# A nanobody against a clostridial single-stranded DNA-binding protein

Target, single-stranded DNA-binding protein from Clostridia: MNKVNIIGNVTKDLELKTSESGGTPYVQFIVALNEYIYGTKEKKAIFLETVAFGRQAEVLAAHLVKGSKIAIEGKLSTGSYINKNGVKSYSTKIIVEDFTFVDSKRAIS

Starting nanobody (both chains numbered sequentially): QVQLVESGGGVVQPGRSLRLSCAASGSLSRILAIGWYRQAPGKQRELVASIIMRNGKKNYADSVKGRFTISRDNSKNTMYLQMNSLKPEDTAVYYCYAIRIRYLSGGKPKYDDYWGQGTQVTVSS

Modelled complex:
């Protein structure tokens, strides 16, 4: 089982992109949330890289603005890349499977 | 409840232009985005261009940037795709689409996709 549930705020307006090979729409964005530091009353910001594809990407890009609050259900996906020092590094992203808008903003009507 | 009808497709030589139209009717409230997809034989349907209704932002697939322009005329409920400098790889059935959104209790979105029946564009020498 590979499941993640988060609630947080997007850090920037989303930009809808399309893949070169298939024209599939996607968005990459960061969700910020705060968690308590164990044993203290202080919080630290957690920044989570998130990706959505297809119709979900179009809906997210059309609805979310910087600061929007969103609940995401998804899964973790880990990829690798060569960093600026030539060393293989890893990054983990949340792949969106479902979402809920948590903001009080008016729906487009 | 949303009806979309495409027109303007045809057969043209490489380098020529076509303008596709998409007339919308029915209940047009809460449309989140509108645009064009295309599907070539043996390939997946791909996004060509779209307009986000809230802010008018346009998006284009990299393969058509600089050649295609999406626009709309609100007074006629009509969307257009101007296709310039057409290439054989632009040959496809072109579909207009619209996304309507509703919000369920608790902020859960429900979206409906509406598709036209498609118009053929063939670019051949």
């Amino acid at each position: 089982m590979n499941k993640v549930n988060i609630i947080g705020n997007v850090t920037k307006d989303l930009e809808l992109k399309t893949s070169e090979s298939g024209g599939t729409p996607y968005v990459q964005f960061i969700v910020a949330l705060n968690e308590y530091i164990y044993g203290t009353k202080e919080k630290k910001a957690i920044f989570l890289e998130t990706v959505a594809f297809g119709r979900q990407a179009e809906v997210l890009a059309a609805h979310l603005v910087k600061g929007s609050k969103i609940a995401i259900e998804g899964k973790l996906s880990t990829g690798s890349y060569i960093n600026k020092n030539g060393v293989k590094s890893y990054s983990t992203k949340i792949i969106v499977e479902d979402f809920t808008f948590v903001d009080s903003k008016r729906a487009i009507s | 409840q949303v009806q979309l009808v495409e027109s303007g497709g045809g057969v043209v030589q490489p380098g020529r232009s076509l303008r596709l139209s998409c007339a919308a009717s029915g209940s047009l409230s809460r449309i989140l985005a509108i645009g064009w997809y295309r599907q070539a034989p043996g390939k997946q349907r791909e996004l060509v261009a779209s307009i986000i209704m809230r802010n008018g932002k346009k998006n284009y697939a990299d393969s058509v940037k600089g050649r295609f322009t999406i626009s709309r005329d609100n007074s006629k409920n009509t969307m257009y795709l101007q296709m310039n400098s057409l290439k054989p790889e632009d040959t496809a059935v072109y579909y207009c689409y619209a996304i309507r959104i509703r919000y369920l209790s608790g902020g859960k979105p429900k979206y409906d996709d509406y598709w036209g029946q498609g118009t053929q564009v063939t670019v051949s020498s």

All structures and binding changes here were predicted by computer, not measured.

## The target helix and its neighboring strand

The first round changed the nanobody's arginine 54 to valine and aspartate 113 to tryptophan. Arg54 had hydrogen-bonded to the target backbone at Ala62 and Leu64 and touched its Ile108, while Asp113 formed a salt bridge with target Arg55. Much of the predicted affinity was lost, and no reliable pose emerged. Neither new side chain could reproduce those polar contacts, so either might have been responsible.

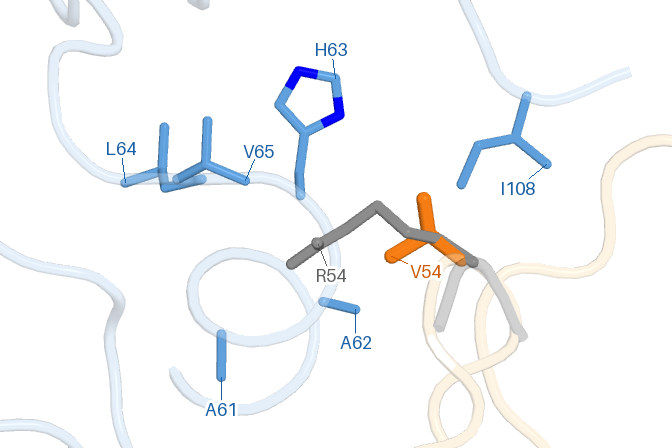
Arginine 54 to valine, overlaid on the earlier pose near target Ala62 and Leu64, with the old side chain gray, the new one orange and target residues blue. Here and below, any dashes link polar atoms that lie close in one sampled model; a bond that most other predictions lack is treated as absent in the text.

Next came isoleucine 31 to phenylalanine and tyrosine 111 to valine. Ile31 had no lasting contact, and Tyr111 lay against target Val59. Predicted binding stayed flat, so the starting design remained the current lead. Phe31 also stayed clear, and Val111 still reached Val59, suggesting the ring was dispensable.

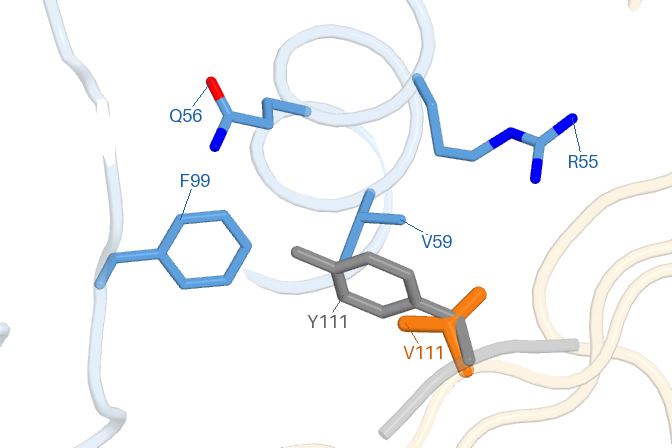
Tyrosine 111 to valine, near target Arg55 and Val59.

Round three combined tyrosine 97 to aspartate, lysine 108 to arginine and proline 109 to leucine. On the target, Tyr97 had touched Arg55 and hydrogen-bonded to Glu58, Lys108 paired with Asp98, and Pro109 rested on Phe99 and Phe101. The variant was predicted to bind less tightly. Asp97 bridged to Arg55 but sat near the like-charged Glu58, Arg108 traded its salt bridge for contact with Thr100, and Leu109 kept only Phe101. Framework contacts with target Thr18 and Gly23 also vanished, so the damage was probably distributed.

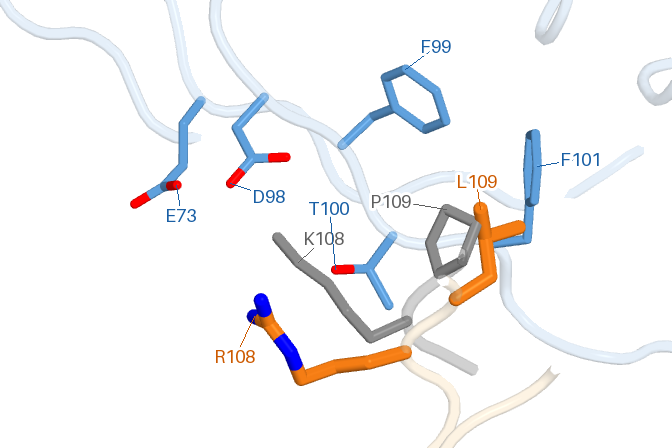
Proline 109 to leucine and lysine 108 to arginine, beside target Asp98 through Phe101.

Round four made leucine 32 to methionine, at a residue touching target Val59 and Ala62, and tyrosine 97 to serine, removing the partner of target Glu58. The modelled interface was about as stable as before, and the lead stood. Met32 shifted to target Ala62 and His63, and Ser97 hydrogen-bonded to Arg55. These contacts may have offset the nanobody's Tyr103 leaving target His63 and Phe101.

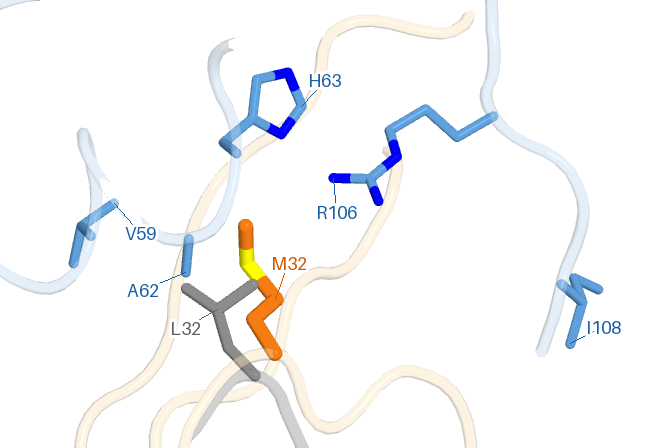
Leucine 32 to methionine, near target Val59, Ala62 and His63.

Round five paired arginine 30 to lysine with isoleucine 99 to threonine. Arg30 had no steady partner, whereas Ile99 packed against target Arg55 and Glu58. Of the two designs, the lead was by far the better predicted binder. The variant's placement was uncertain, perhaps because threonine covered the aliphatic stems of those charged residues poorly.

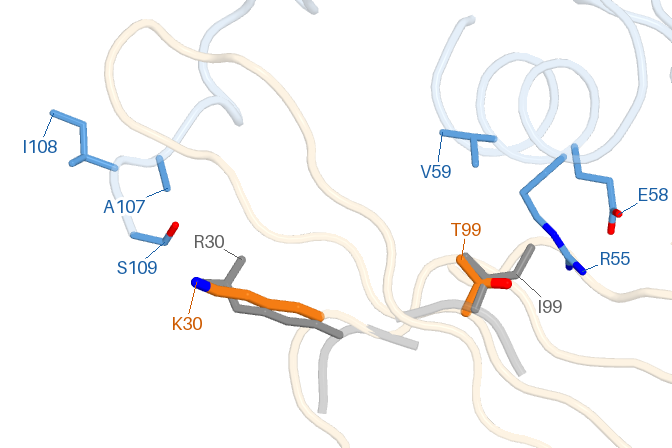
Isoleucine 99 to threonine and arginine 30 to lysine, with target Arg55, Glu58 and Ile108.

Round six tried tyrosine 103 to isoleucine and tyrosine 111 to aspartate. Tyr103 had hydrogen-bonded to target His63 and touched Phe101 and Ala107, while Tyr111 covered Val59. The computed verdict was unfavorable. Ile103 retained only Phe101, and Asp111 merely grazed Arg55 and Val59, plausibly too short and polar to cover the valine.

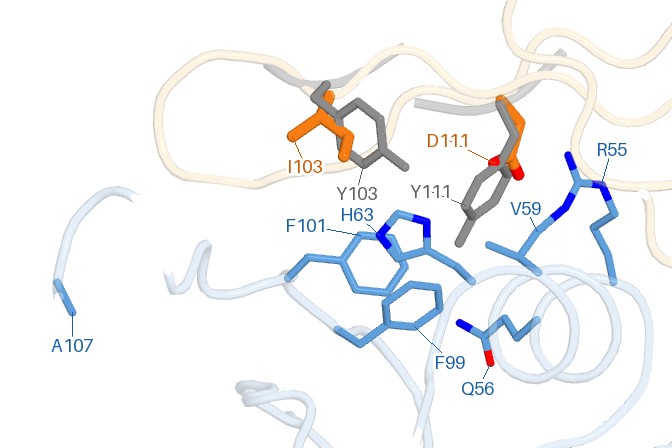
Tyrosine 103 to isoleucine and tyrosine 111 to aspartate, near target Val59, His63 and Phe101.

## Around target Ala62 and His63

Round seven introduced leucine 32 to lysine and tyrosine 97 to glutamate, replacing contacts with target Val59 and Ala62, and with Arg55 and Glu58, respectively. Predicted affinity fell steeply, leaving no dependable pose. A charge on a nonpolar patch and an acid facing Glu58 were both likely liabilities.

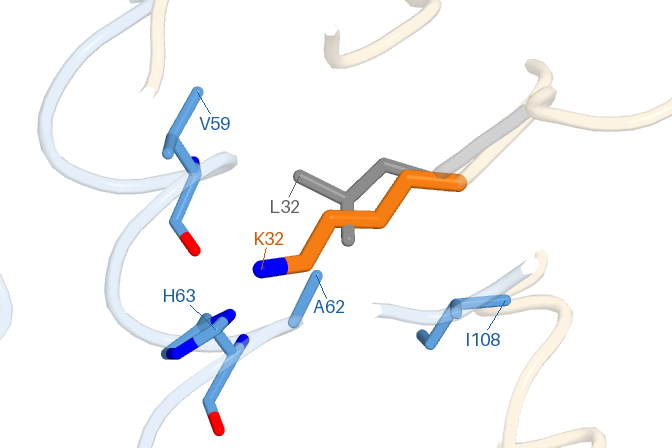
Leucine 32 to lysine, overlaid on the earlier pose by target Val59 and Ala62.

Round eight brought arginine 30 to lysine, asparagine 59 to arginine and tyrosine 103 to histidine. Arg30 had been free, Asn59 touched target Leu16, and Tyr103 spanned target His63, Phe101 and Ala107. Modelled binding went sharply down. Without a trustworthy complex, the contacts offered no explanation.

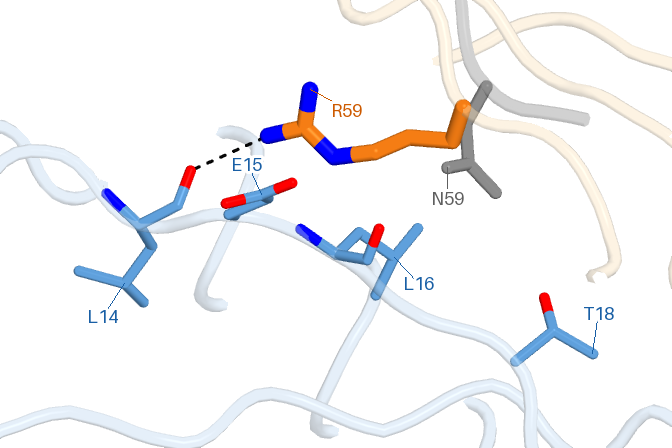
Asparagine 59 to arginine, near target Leu16 and Thr18.

Round nine made leucine 32 to arginine, isoleucine 99 to valine and tyrosine 103 to leucine, all at residues touching the target helix between Arg55 and His63. This nanobody was expected to bind far less tightly and could not be placed with confidence. Charge at 32 and a smaller residue at 99 were again suspects.

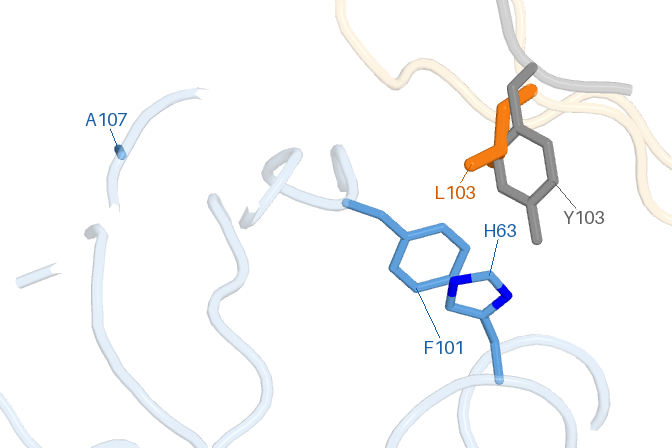
Tyrosine 103 to leucine, by target His63, Phe101 and Ala107.

Round ten combined leucine 32 to threonine, arginine 54 to threonine and lysine 108 to leucine. The originals had held target Val59 and Ala62, the backbone at Ala62 and Leu64, and Asp98, respectively. The predicted interface was much less stable, with no settled pose. Losing polar anchors on both helix and strand may have been too much.

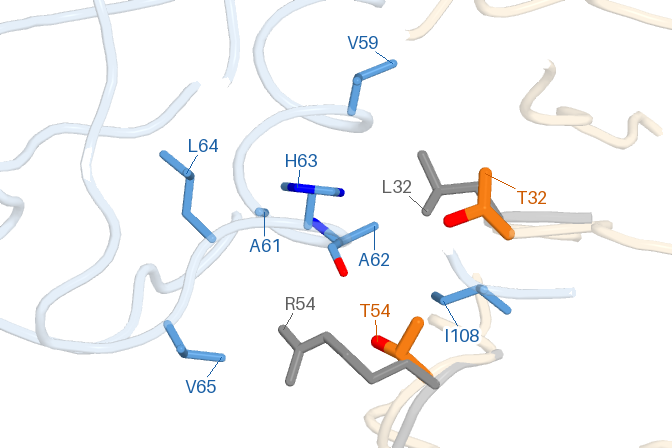
Arginine 54 to threonine and leucine 32 to threonine, overlaid on the earlier pose near target Val59, Ala62 and Leu64.

Round eleven joined alanine 33 to leucine with tyrosine 103 to isoleucine. Ala33 had made no steady contact, and Tyr103 lay on target His63, Phe101 and Ala107. The variant was the better predicted binder and became the current lead. Leu33 reached target Glu58, while Ile103 packed against His63 and Phe101. Filling space beside the helix probably helped, and the tyrosine's hydrogen bond appeared expendable.

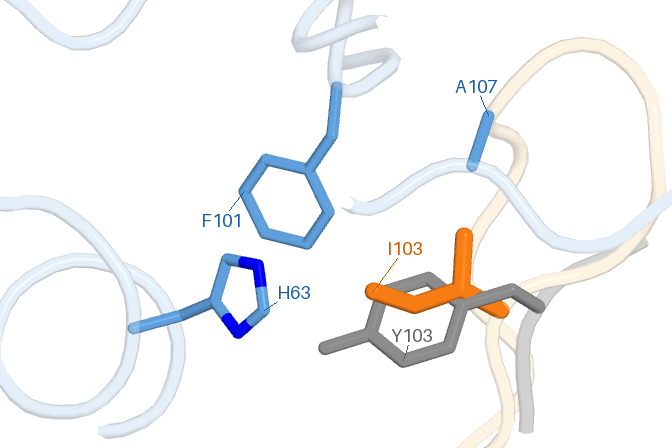
Tyrosine 103 to isoleucine, by target His63 and Phe101.

Round twelve tried arginine 54 to asparagine, isoleucine 101 to alanine and glycine 106 to alanine. Arg54 had bonded to the target backbone at Ala62 and Leu64; Ile101 skimmed target Val59 and Phe101, and Gly106 skimmed Thr100 and Phe101. The combination was computed to be detrimental. Asn54 kept only the Ala62 bond, and Ala101 lost touch. Ala106 met target Asp103 and Ser104, but the gains apparently did not repay a looser hold on the helix.

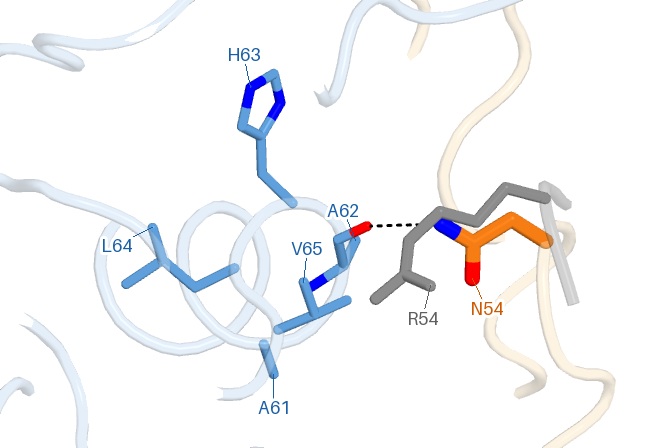
Arginine 54 to asparagine, near target Ala62 and Leu64.

## Between target Val59 and Phe101

Round thirteen made isoleucine 101 to leucine and serine 105 to proline. Ile101 had only brushed target Val59 and Phe101, and Ser105 had no regular partner. Predicted affinity was gained, and both mutations were carried forward. Leu101 settled against target His63 and Phe101, suggesting a better-fitting shape. Pro105 made no steady contact but might have stiffened the loop.

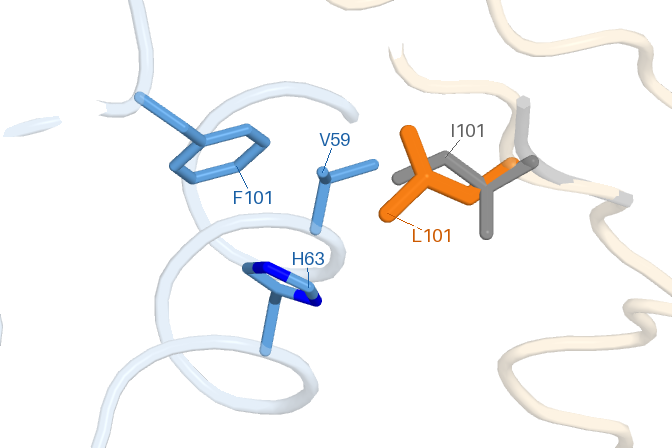
Isoleucine 101 to leucine, among target Val59, His63 and Phe101.

Round fourteen paired leucine 32 to threonine with glycine 106 to tyrosine. Leu32 had been touching target Val59, Ala62 and His63, while Gly106 grazed Thr100 and Phe101. Modelled binding stayed level, and the lead was kept. Thr32 hardly reached Ala62 and Tyr106 added little, but the nanobody's Leu101 picked up Val59, perhaps compensating.

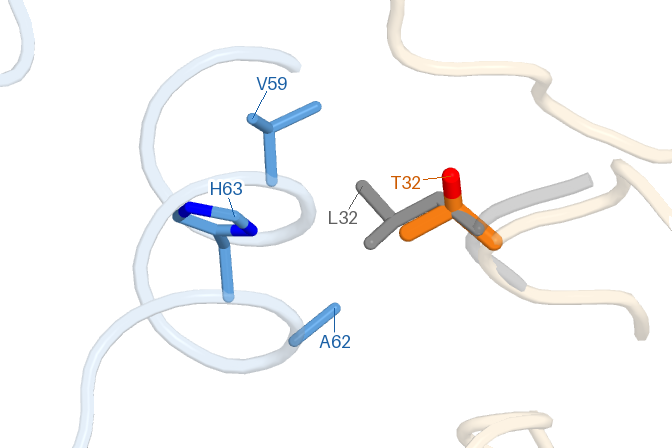
Leucine 32 to threonine, near target Val59, Ala62 and His63.

Round fifteen combined leucine 32 to phenylalanine, tyrosine 97 to glutamate and proline 109 to leucine. Their target partners had been Val59, Ala62 and His63; Arg55 and Glu58; and Phe99 and Phe101, respectively. The variant was predicted to bind much more weakly, with no convincing pose. Glu97 and Leu109 had each appeared in earlier setbacks, though never alone.

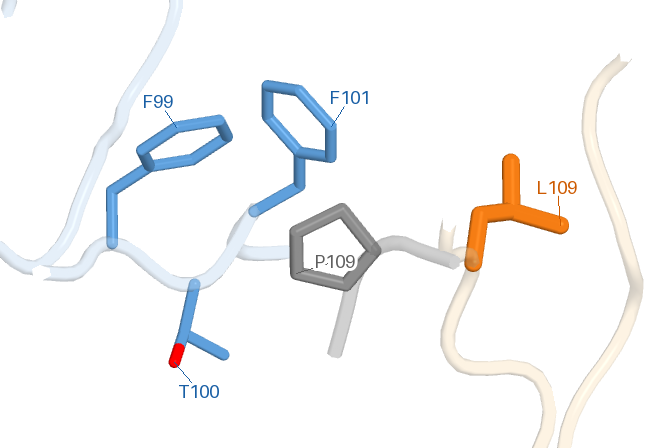
Proline 109 to leucine, overlaid on the earlier pose beside target Phe99 and Phe101.

Round sixteen made leucine 32 to isoleucine, tyrosine 111 to glutamate and aspartate 113 to valine. Leu32 had covered target Val59, Ala62 and His63, Tyr111 touched Arg55 and Val59, and Asp113 bridged to Arg55. The modelled interface was more stable, making this the current lead. Ile32 held Val59 and Ala62, Glu111 lay along Arg55 and Val59, and Val113 packed against Arg55. Glutamate, longer than aspartate, may have preserved packing while keeping negative charge near the arginine.

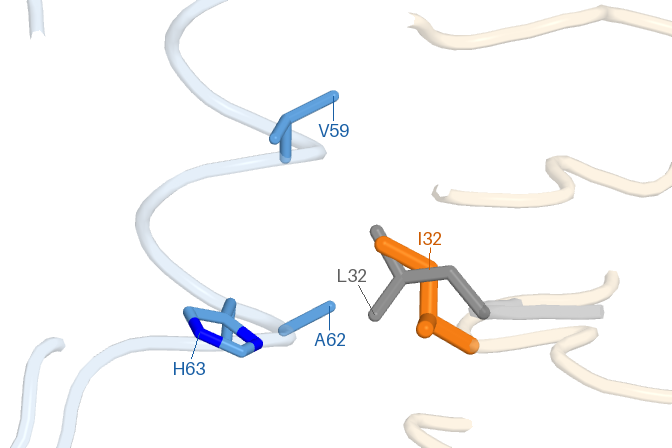
Leucine 32 to isoleucine, by target Val59 and Ala62.

Round seventeen tried leucine 101 to glycine and proline 109 to isoleucine. Leu101 had rested on target Val59 and His63, and Pro109 on Phe99 and Phe101. The lead remained the better predicted binder. Gly101 lost contact, while Ile109 spread across all those target residues. Its wider reach apparently could not replace the leucine's bulk or the proline's rigidity.

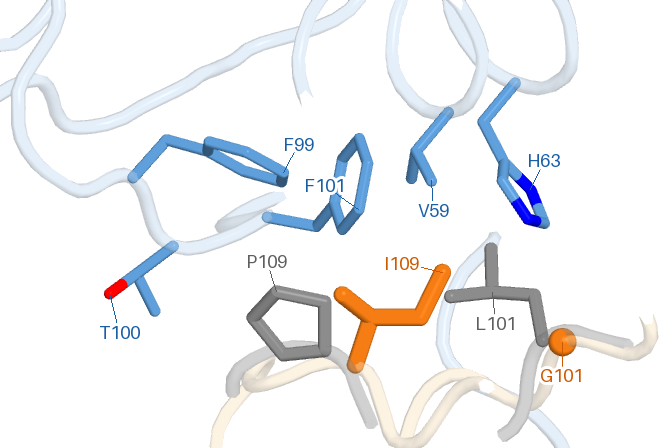
Proline 109 to isoleucine and leucine 101 to glycine, near target Val59, His63, Phe99 and Phe101.

## Target Glu58 and the strand edge

Round eighteen brought isoleucine 32 to asparagine, leucine 33 to alanine and valine 113 to threonine. Together the originals had covered target Arg55, Glu58, Val59 and Ala62. The computed effect was strongly detrimental, and the pose was unresolved. Each mutation removed nonpolar surface facing the helix, the likely common cause.

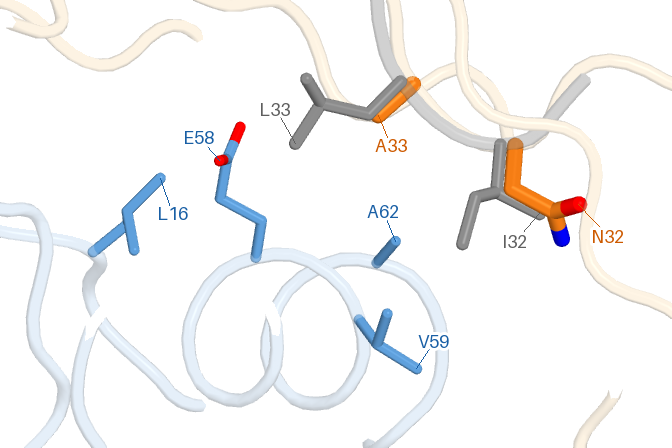
Isoleucine 32 to asparagine and leucine 33 to alanine, near target Glu58, Val59 and Ala62.

Round nineteen combined tyrosine 97 to arginine, isoleucine 103 to glycine and glycine 107 to alanine. Tyr97 had hydrogen-bonded to target Glu58, Ile103 packed on target Phe101, and Gly107 paired with that residue's backbone. A great deal of predicted affinity was lost. Arg97 and Glu111 formed salt bridges with target Glu58 and Arg55, respectively, but Gly103 disengaged, Ala107 lost the backbone bond, and the framework left target Gly23. Charge pairing seemed a poor substitute for that fit.

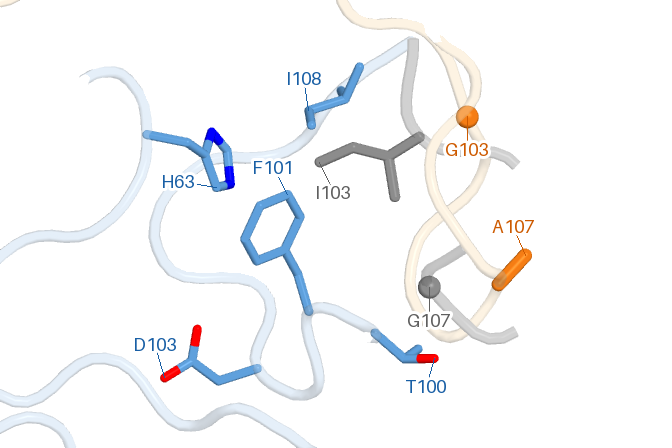
Isoleucine 103 to glycine and glycine 107 to alanine, near target Thr100 and Phe101.

## What the target asks of a binder

The best design came from round sixteen, with a confidently modelled interface and far better predicted binding than the start. It carried Ile32, Leu33, Leu101, Ile103, Pro105, Glu111 and Val113.

Final nanobody: QVQLVESGGGVVQPGRSLRLSCAASGSLSRIILIGWYRQAPGKQRELVASIIMRNGKKNYADSVKGRFTISRDNSKNTMYLQMNSLKPEDTAVYYCYAIRLRILPGGKPKEDVYWGQGTQVTVSS

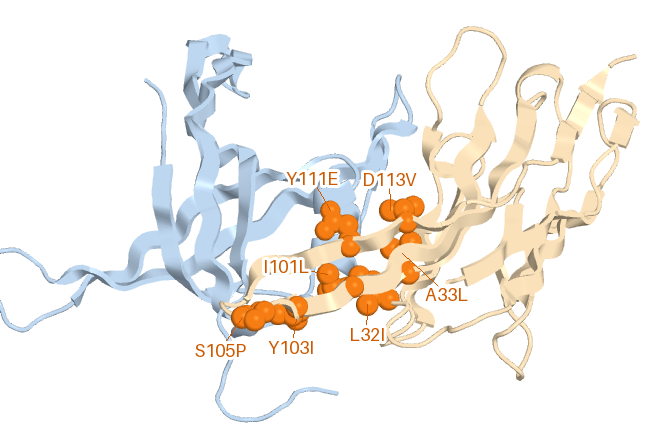
The final complex, with the target pale blue, the nanobody pale orange and side chains differing from the start as orange spheres.

The predictions favored aliphatic cover for the target helix from Arg55 to His63, supplied by nanobody Ile32, Leu33, Ile99, Leu101 and Val113. They also favored keeping Arg54 against the helix's terminal backbone and a neutral hydrogen-bonding residue at 97. Position 111 accepted tyrosine, valine or glutamate, each able to reach target Val59.

Along the target strand, the preferred arrangement had nanobody Ile103 and Pro109 on the phenylalanines, Gly107 pairing with the backbone, and Lys108 beside Asp98. Framework Tyr37 held target Glu58, and Leu47 held Thr18, Gly23 and Pro25.

The predictions argued against charge at nanobody positions 32 or 97, smaller residues at 54, 99 or 101, and replacing Gly107 or Pro109. Because mutations always came in groups, these preferences remain inferences, but close nonpolar packing and backbone hydrogen bonds generally seemed worth more than added salt bridges.